Mutating a nanobody against a DUF4219 protein

The target is a DUF4219 domain-containing protein from Malvoideae, a subfamily of the mallows, and the sequence used may be just one domain of it. The binding site is largely helical, mixing charged and hydrophobic side chains, with a loop along one edge.

Target sequence: MASSNAPSTCVPILTGIHYHVWAVKMKVYLRSLGLWKVVETDEEPSALSANPTLVQLKAYDEEMLKKDRALTCIHSGLAYHIFTSIMDLETPKGVWDKLKENMKEVI

Starting nanobody, 122 residues: QVQLVESGGGSVQPGESLRLSCQASGRTFGIFRMAWYRQAPGKQRELVARIGLSGKASYGDSAWGRFTISRDNTRNTVYLQMTSLNVEDTAVYYCNGPALESPNPAELEKYWGRGTQVTVSS

In silico complex, binder last:
């Protein structure tokens, strides 16, 4: 749940035009939730050992959940045909970078 | 409320196969990446397989070459096809993953199933 100071609950929708406006608004939204860092840098938690402790498993799950939340936010801001073009990418950075590549301005 | 429900466990002999299912029940707005874990008696929980939304899969060392994870997004269900089972595969198998109970993507939470027992004995 976003804090009381979070931006609008409406996530901007990318339909294939105005990518640069969408990107600015989505970045602000992700930043307000503390999620932009995992999009920008794609930091990975340390790989789990074959026999992790409960503490190690919990820490890994919490970090991966940040990535999943960021990914879900970006996905919720995509029109269906755009979502299907990137749905196999599993990281928020991978999706972000692919959208930037795919949505280069055509003049 | 989202619940993950595993099924398909049971007792089999070495060399036989089982297919596990994990279905999200209750109100959901989507399931994304999902995983199977297992825990044998006296051991810590270990990853068996992961699957992304598009069906891209990865496997833990214990499952490599013998198990296949798949999904049916229209039914919110993930499967684990286990072949060439041996006694070391005896464990409780759990499914796990994030699911969304509301339209707010920041409310994504991780859920665990209660597990299904797989027993391989001669």

Numbering runs sequentially along each chain and follows no antibody scheme. Nothing here is measured in a laboratory: every structure and outcome is computed. Each step mutates the template, meaning the best design so far, and is compared with it.

What happens with asparagine in place of the nanobody's Pro98, a CDR3 residue resting against the target's Asp68? The modelled interface improves, and this variant becomes the template. Asn98 keeps the contact and adds a hydrogen bond to Asp68, although the nanobody's Lys110 loses its salt bridge to the target's Asp61. The likely benefit is that an amide can donate a hydrogen bond to the carboxylate, which proline cannot.

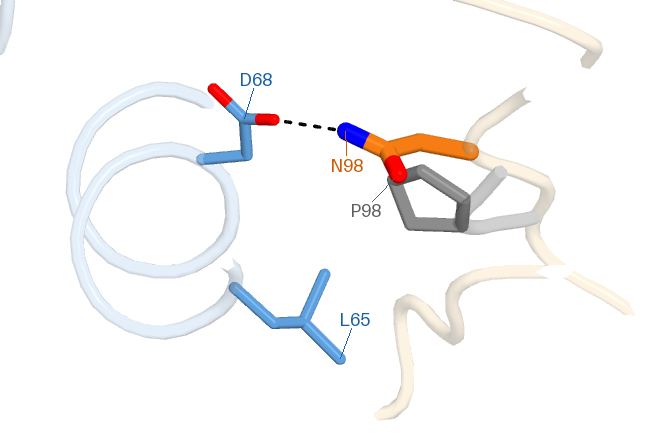
Asparagine (orange) in place of Pro98 (gray), with the target's Leu65 and Asp68 in blue. Only one of the repeated predictions is pictured each time, with dashes for its possible hydrogen bonds; some don't hold up in repeat predictions, and the text doesn't count them.

What about arginine in place of Leu108? This CDR3 leucine lies against the target's Leu65, Asp68 and Arg69, and its backbone hydrogen-bonds to Arg69. The mutation is predicted to be very harmful and is dropped. No reliable binding arrangement emerges, perhaps because a long, positive side chain fits poorly in a snug spot beside the target's own arginine.

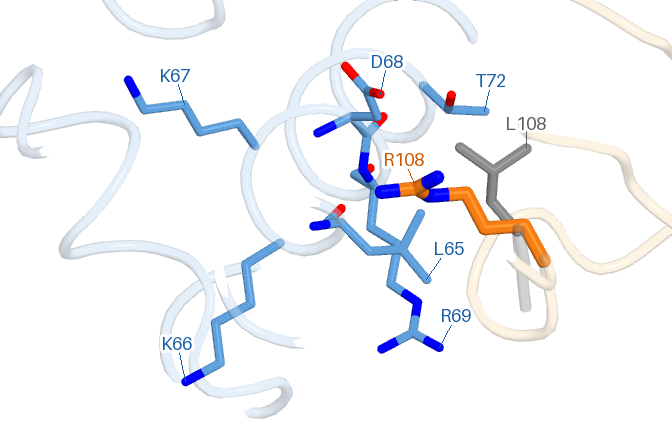
Arginine in place of Leu108, overlaid on the earlier pose, near the target's Leu65, Asp68 and Arg69.

How does phenylalanine fare in place of Leu53, a CDR2 residue with no consistent target contact in the template? The modelled interface improves, so the template takes on Phe53. The ring meets the target's Leu71, His75 and Glu90, and the neighbouring nanobody residue Ser54 gains hydrogen bonds to Glu90. The larger side chain probably spans a gap and settles CDR2 against the target.

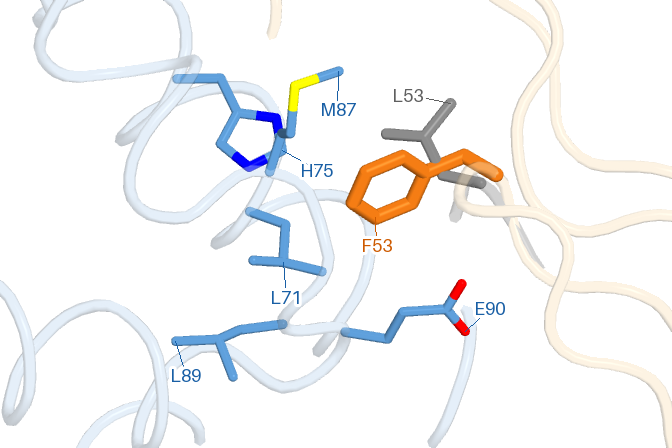
Phenylalanine in place of Leu53, with the old binder overlaid on the new pose, near the target's Leu71, His75 and Glu90.

What follows from alanine in place of Pro105? This CDR3 proline nestles against the target's Thr72, Cys73 and Ser76, with a backbone hydrogen bond to Thr72. The modelled interface deteriorates sharply, and the proline stays. The variant has no dependable placement on the target. Alanine offers less surface and a more flexible backbone, and either could be responsible.

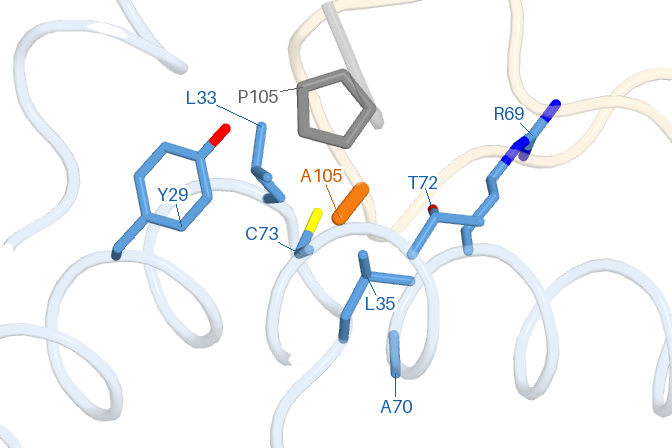
Alanine in place of Pro105, overlaid on the earlier pose, near the target's Tyr29, Thr72 and Cys73.

What is the effect of tyrosine in place of Asn104, a CDR3 residue that only grazes the target's Ser8 and Tyr29? It is predicted to be very harmful and is not kept. Tyr104 reaches the target's Ala6 and Pro7, while the nanobody's Pro105 loses contact with the target's Ser76. The bulky ring may nudge the loop out of position.

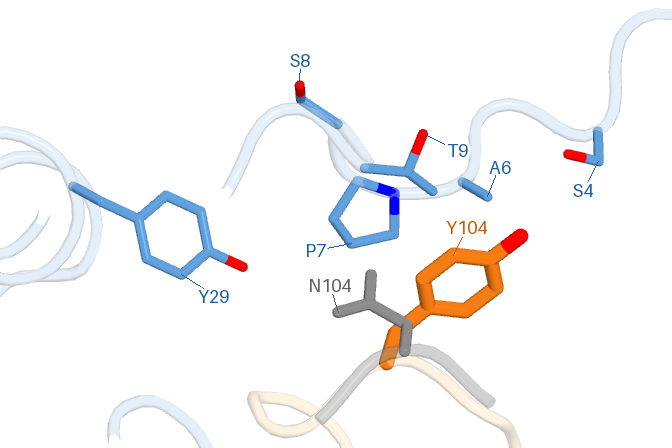
Tyrosine in place of Asn104, near the target's Ala6, Pro7, Ser8 and Tyr29.

What comes of glutamine in place of Arg33 together with tyrosine in place of Arg50? In CDR1, Arg33 touches the target's Met64 and forms a salt bridge with Asp68; in CDR2, Arg50 hydrogen-bonds to the target's Tyr60. The modelled interface deteriorates, and neither mutation is retained. Gln33 has only a backbone hydrogen bond to Asp68, Tyr50 finds no lasting partner, and the nanobody's Pro105 loses its hydrogen bond to Thr72. Removing positive charge near acidic residues may be the cost, but the two effects cannot be separated.

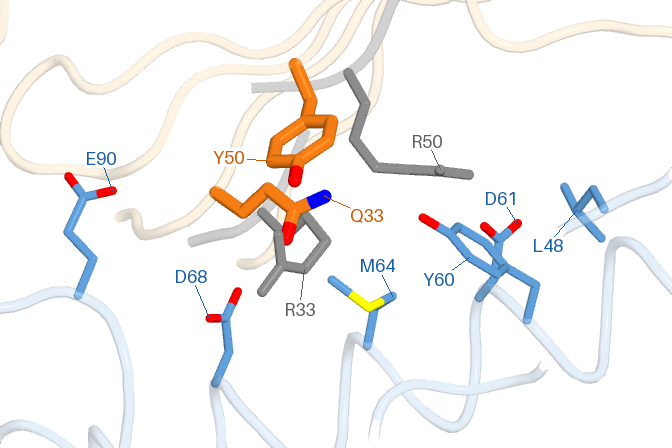
Glutamine in place of Arg33 and tyrosine in place of Arg50, near the target's Tyr60, Met64 and Asp68.

How does arginine in place of Leu108 do in the template that carries Phe53? The leucine now touches the target's Thr72 as well as Leu65, Asp68 and Arg69. Again the step is predicted to be very harmful, and it is discarded. With no credible pose this time either, the difficulty seems local to position 108.

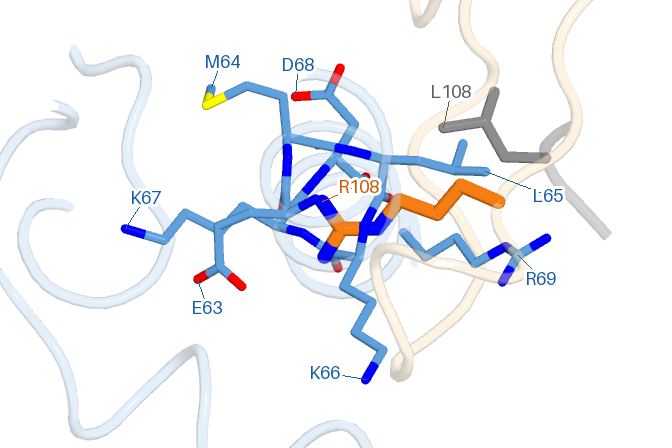
Arginine in place of Leu108, overlaid on the earlier pose, near the target's Leu65, Asp68 and Arg69.

And tyrosine in place of Leu108, amid those same four target residues? The modelled interface deteriorates severely, leaving the template unchanged. The nanobody again cannot be placed with confidence. Tyrosine is uncharged, so charge alone cannot explain this position, and leucine's size and shape probably matter too.

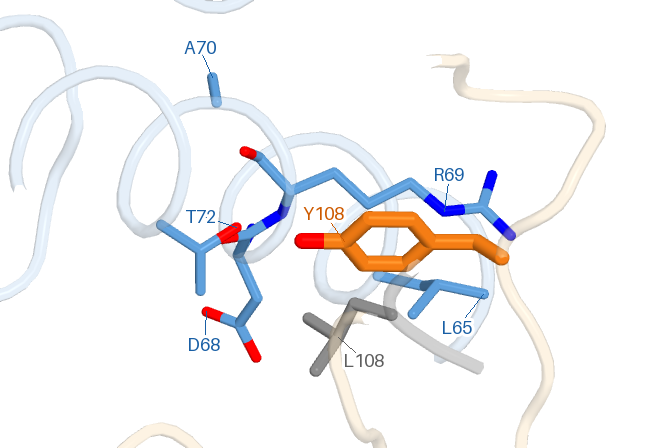
Tyrosine in place of Leu108, overlaid on the earlier pose, near the target's Leu65, Asp68, Arg69 and Thr72.

What happens with tyrosine in place of Phe32 plus threonine in place of Arg50? Phe32, in CDR1, rests on the target's Thr72, and Arg50 hydrogen-bonds to its Tyr60. The pair is predicted to be helpful, and both enter the template. Tyr32 lies across the target's Asp68, Leu71, Thr72 and His75 and hydrogen-bonds to His75, while Thr50 just brushes Tyr60. The nanobody's Arg33 switches its salt bridge from Asp68 to Glu90, and its framework Leu47 meets the target's Leu48. The added hydroxyl and the smaller residue at 50 may both help, but neither is tested alone.

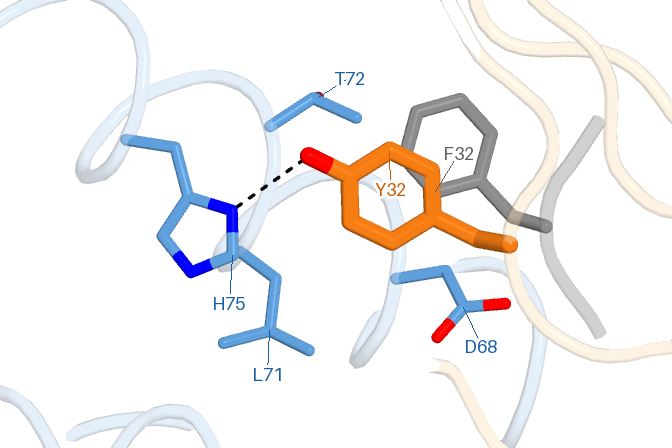
Tyrosine in place of Phe32, near the target's Asp68, Leu71, Thr72 and His75.

What about leucine in place of Arg33 along with lysine in place of Leu108? Arg33 contacts the target's Met64, Asp68 and Glu90, and Leu108 still sits among Leu65, Asp68, Arg69 and Thr72. The modelled interface deteriorates greatly, and both are rejected. The nanobody adopts another pose, with Leu33 against the target's Lys58 and Lys108 close to that same positive charge. Losing Leu108 could suffice, judging by earlier steps, though Arg33 may contribute.

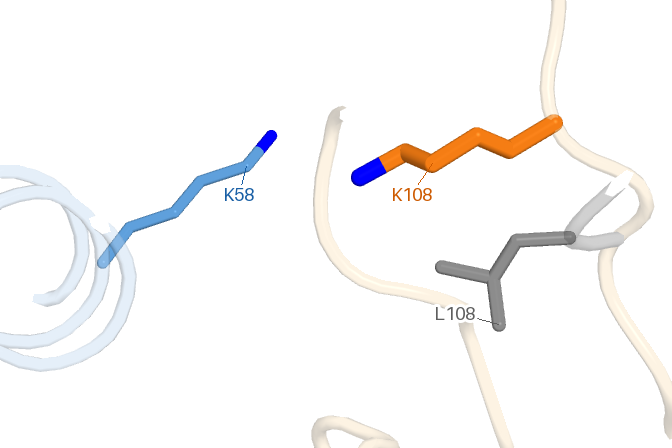
Lysine in place of Leu108, with the old binder overlaid on the new pose, near the target's Lys58.

How does valine fare in place of Asn104, which now only skims the target's Tyr29? The mutation is predicted to be harmful, so asparagine remains. Val104 makes no consistent contact, and the nanobody's Pro105 and Ala106 lose touch with the target's Val11 and Leu33, respectively. Since tyrosine also disturbs Pro105, asparagine may help shape this loop.

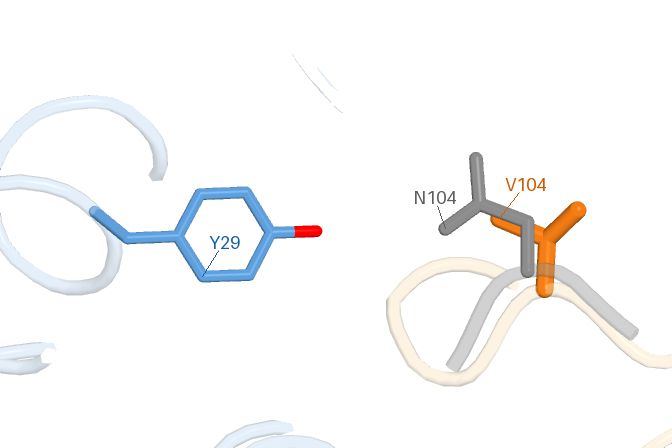
Valine in place of Asn104, near the target's Tyr29.

What does serine do in place of Lys110, a CDR3 residue lying against the target's Asp61? It is predicted to be harmless, with about the same result, and the template keeps its lysine. Ser110 makes only glancing contact with the target's Leu65. The nanobody's Gly55 gains a backbone hydrogen bond to Glu90, while its Arg33, Phe53 and Pro105 each lose a contact. Lys110, already without its salt bridge, seems to contribute little.

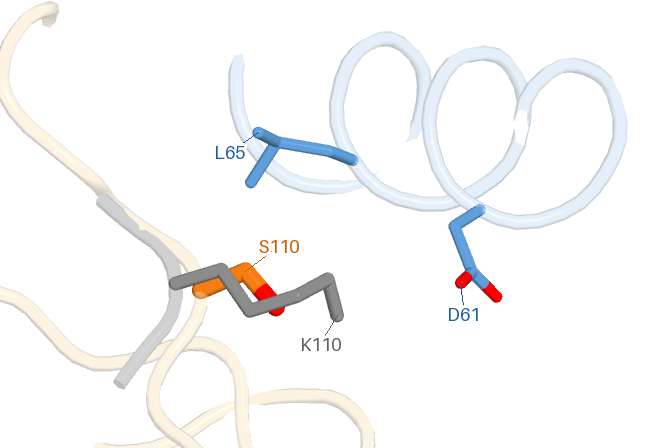
Serine in place of Lys110, near the target's Asp61 and Leu65.

What is the result of leucine in place of Pro105, which now touches the target's Val11 as well as Thr72, Cys73 and Ser76? The modelled interface deteriorates, and the mutation is set aside. Leu105 keeps Cys73 and Ser76 and reaches the target's Pro7, but loses Val11 and Thr72, including the backbone hydrogen bond. Hydrophobic bulk apparently replaces only part of what the proline ring provides.

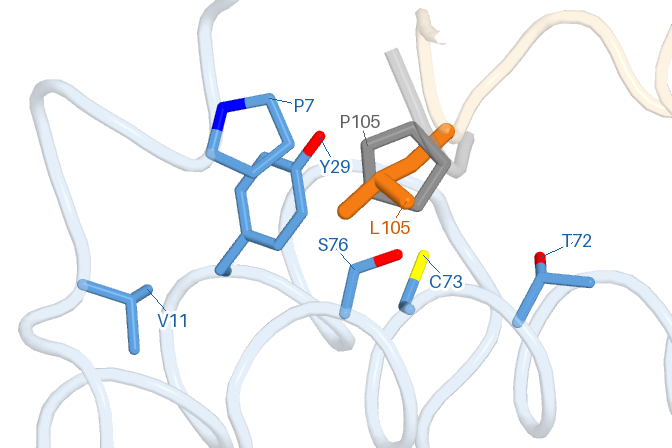
Leucine in place of Pro105, near the target's Pro7, Val11, Thr72, Cys73 and Ser76.

What follows from tyrosine in place of Gly52 with arginine in place of Lys56? Both sit in CDR2, where Gly52 scarcely reaches the target's Glu90 and Lys56 leans on it. Together they are predicted to be harmful, and neither is carried forward. Tyr52 contacts the target's Met64 and Glu90, and Arg56 forms a salt bridge with Glu90. However, the nanobody's Arg33 loses its own bridge to that glutamate, and Ser54 loses a backbone hydrogen bond. The newcomers may simply displace existing partners, though their separate roles are unknown.

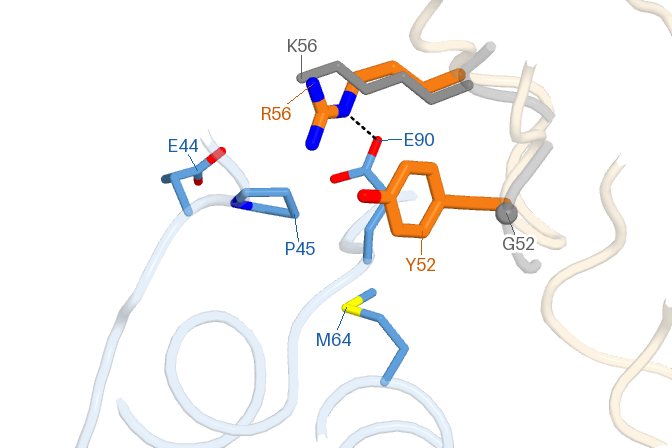
Tyrosine in place of Gly52 and arginine in place of Lys56, near the target's Met64 and Glu90.

How about asparagine in place of Leu108, against the target's Leu65, Asp68, Arg69 and Thr72? The modelled interface deteriorates drastically, and leucine is retained. No trustworthy pose is found. Asparagine is close to leucine in size but polar, which suggests that this spot needs hydrophobic character as well as fit.

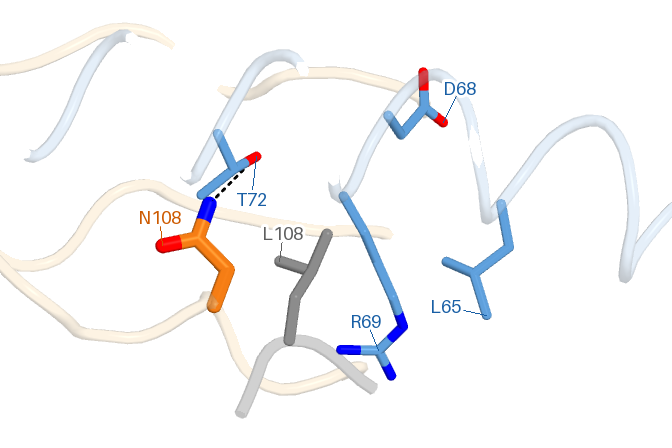
Asparagine in place of Leu108, near the target's Leu65, Asp68, Arg69 and Thr72.

What happens with glutamate in place of Pro105, beside the target's Val11, Thr72, Cys73 and Ser76? This step is predicted to be very harmful, and the template stands. The complex no longer takes a convincing form, plausibly because the loop loses proline's rigidity while a charge enters an uncharged patch.

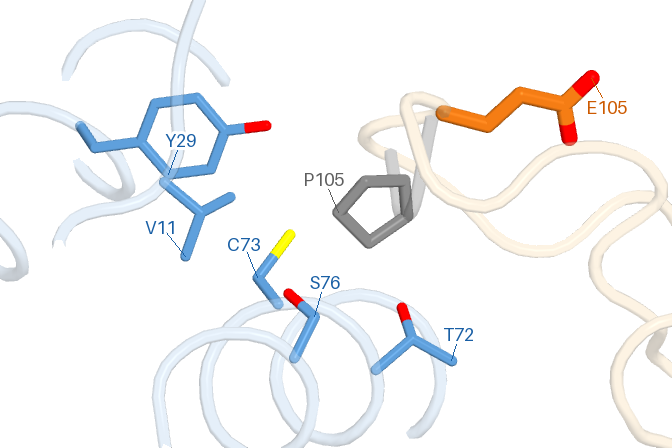
Glutamate in place of Pro105, overlaid on the earlier pose, near the target's Val11, Thr72, Cys73 and Ser76.

Which design comes out best? It carries Tyr32, Thr50, Phe53 and Asn98, and its modelled interface is confident and far better than the starting one.

Final sequence: QVQLVESGGGSVQPGESLRLSCQASGRTFGIYRMAWYRQAPGKQRELVATIGFSGKASYGDSAWGRFTISRDNTRNTVYLQMTSLNVEDTAVYYCNGNALESPNPAELEKYWGRGTQVTVSS

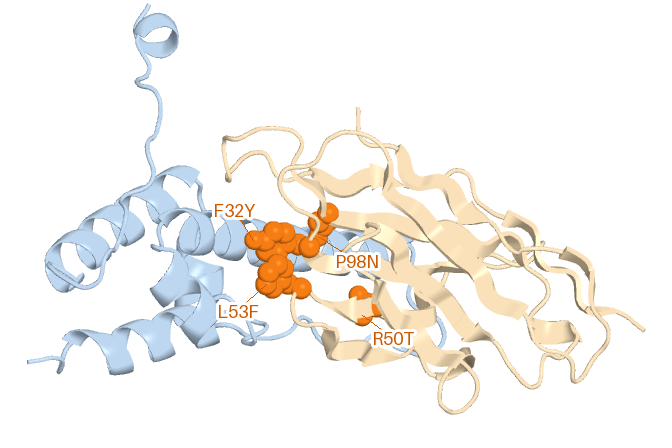
The final complex, with the target pale blue, the nanobody pale orange and the mutated side chains as orange spheres.

What does this target want from a binder? The predictions favor two compact hydrophobic anchors in CDR3: Leu108 against the target's Leu65, Asp68, Arg69 and Thr72, and Pro105 against its Val11, Thr72, Cys73 and Ser76. They also favor asparagine at 98 to hydrogen-bond with the target's Asp68, and an aromatic ring at 53 by its His75 and Phe83. Tyr32 and Thr50 are supported as a pair. The nanobody's Arg33 and Ser54 supply polar partners for the target's Glu90, while position 110 appears tolerant.

The predictions argue against charged, polar or aromatic replacements at 108, giving up the proline at 105, tyrosine or valine at 104, and crowding the target's Glu90 with larger side chains at 52 and 56 together.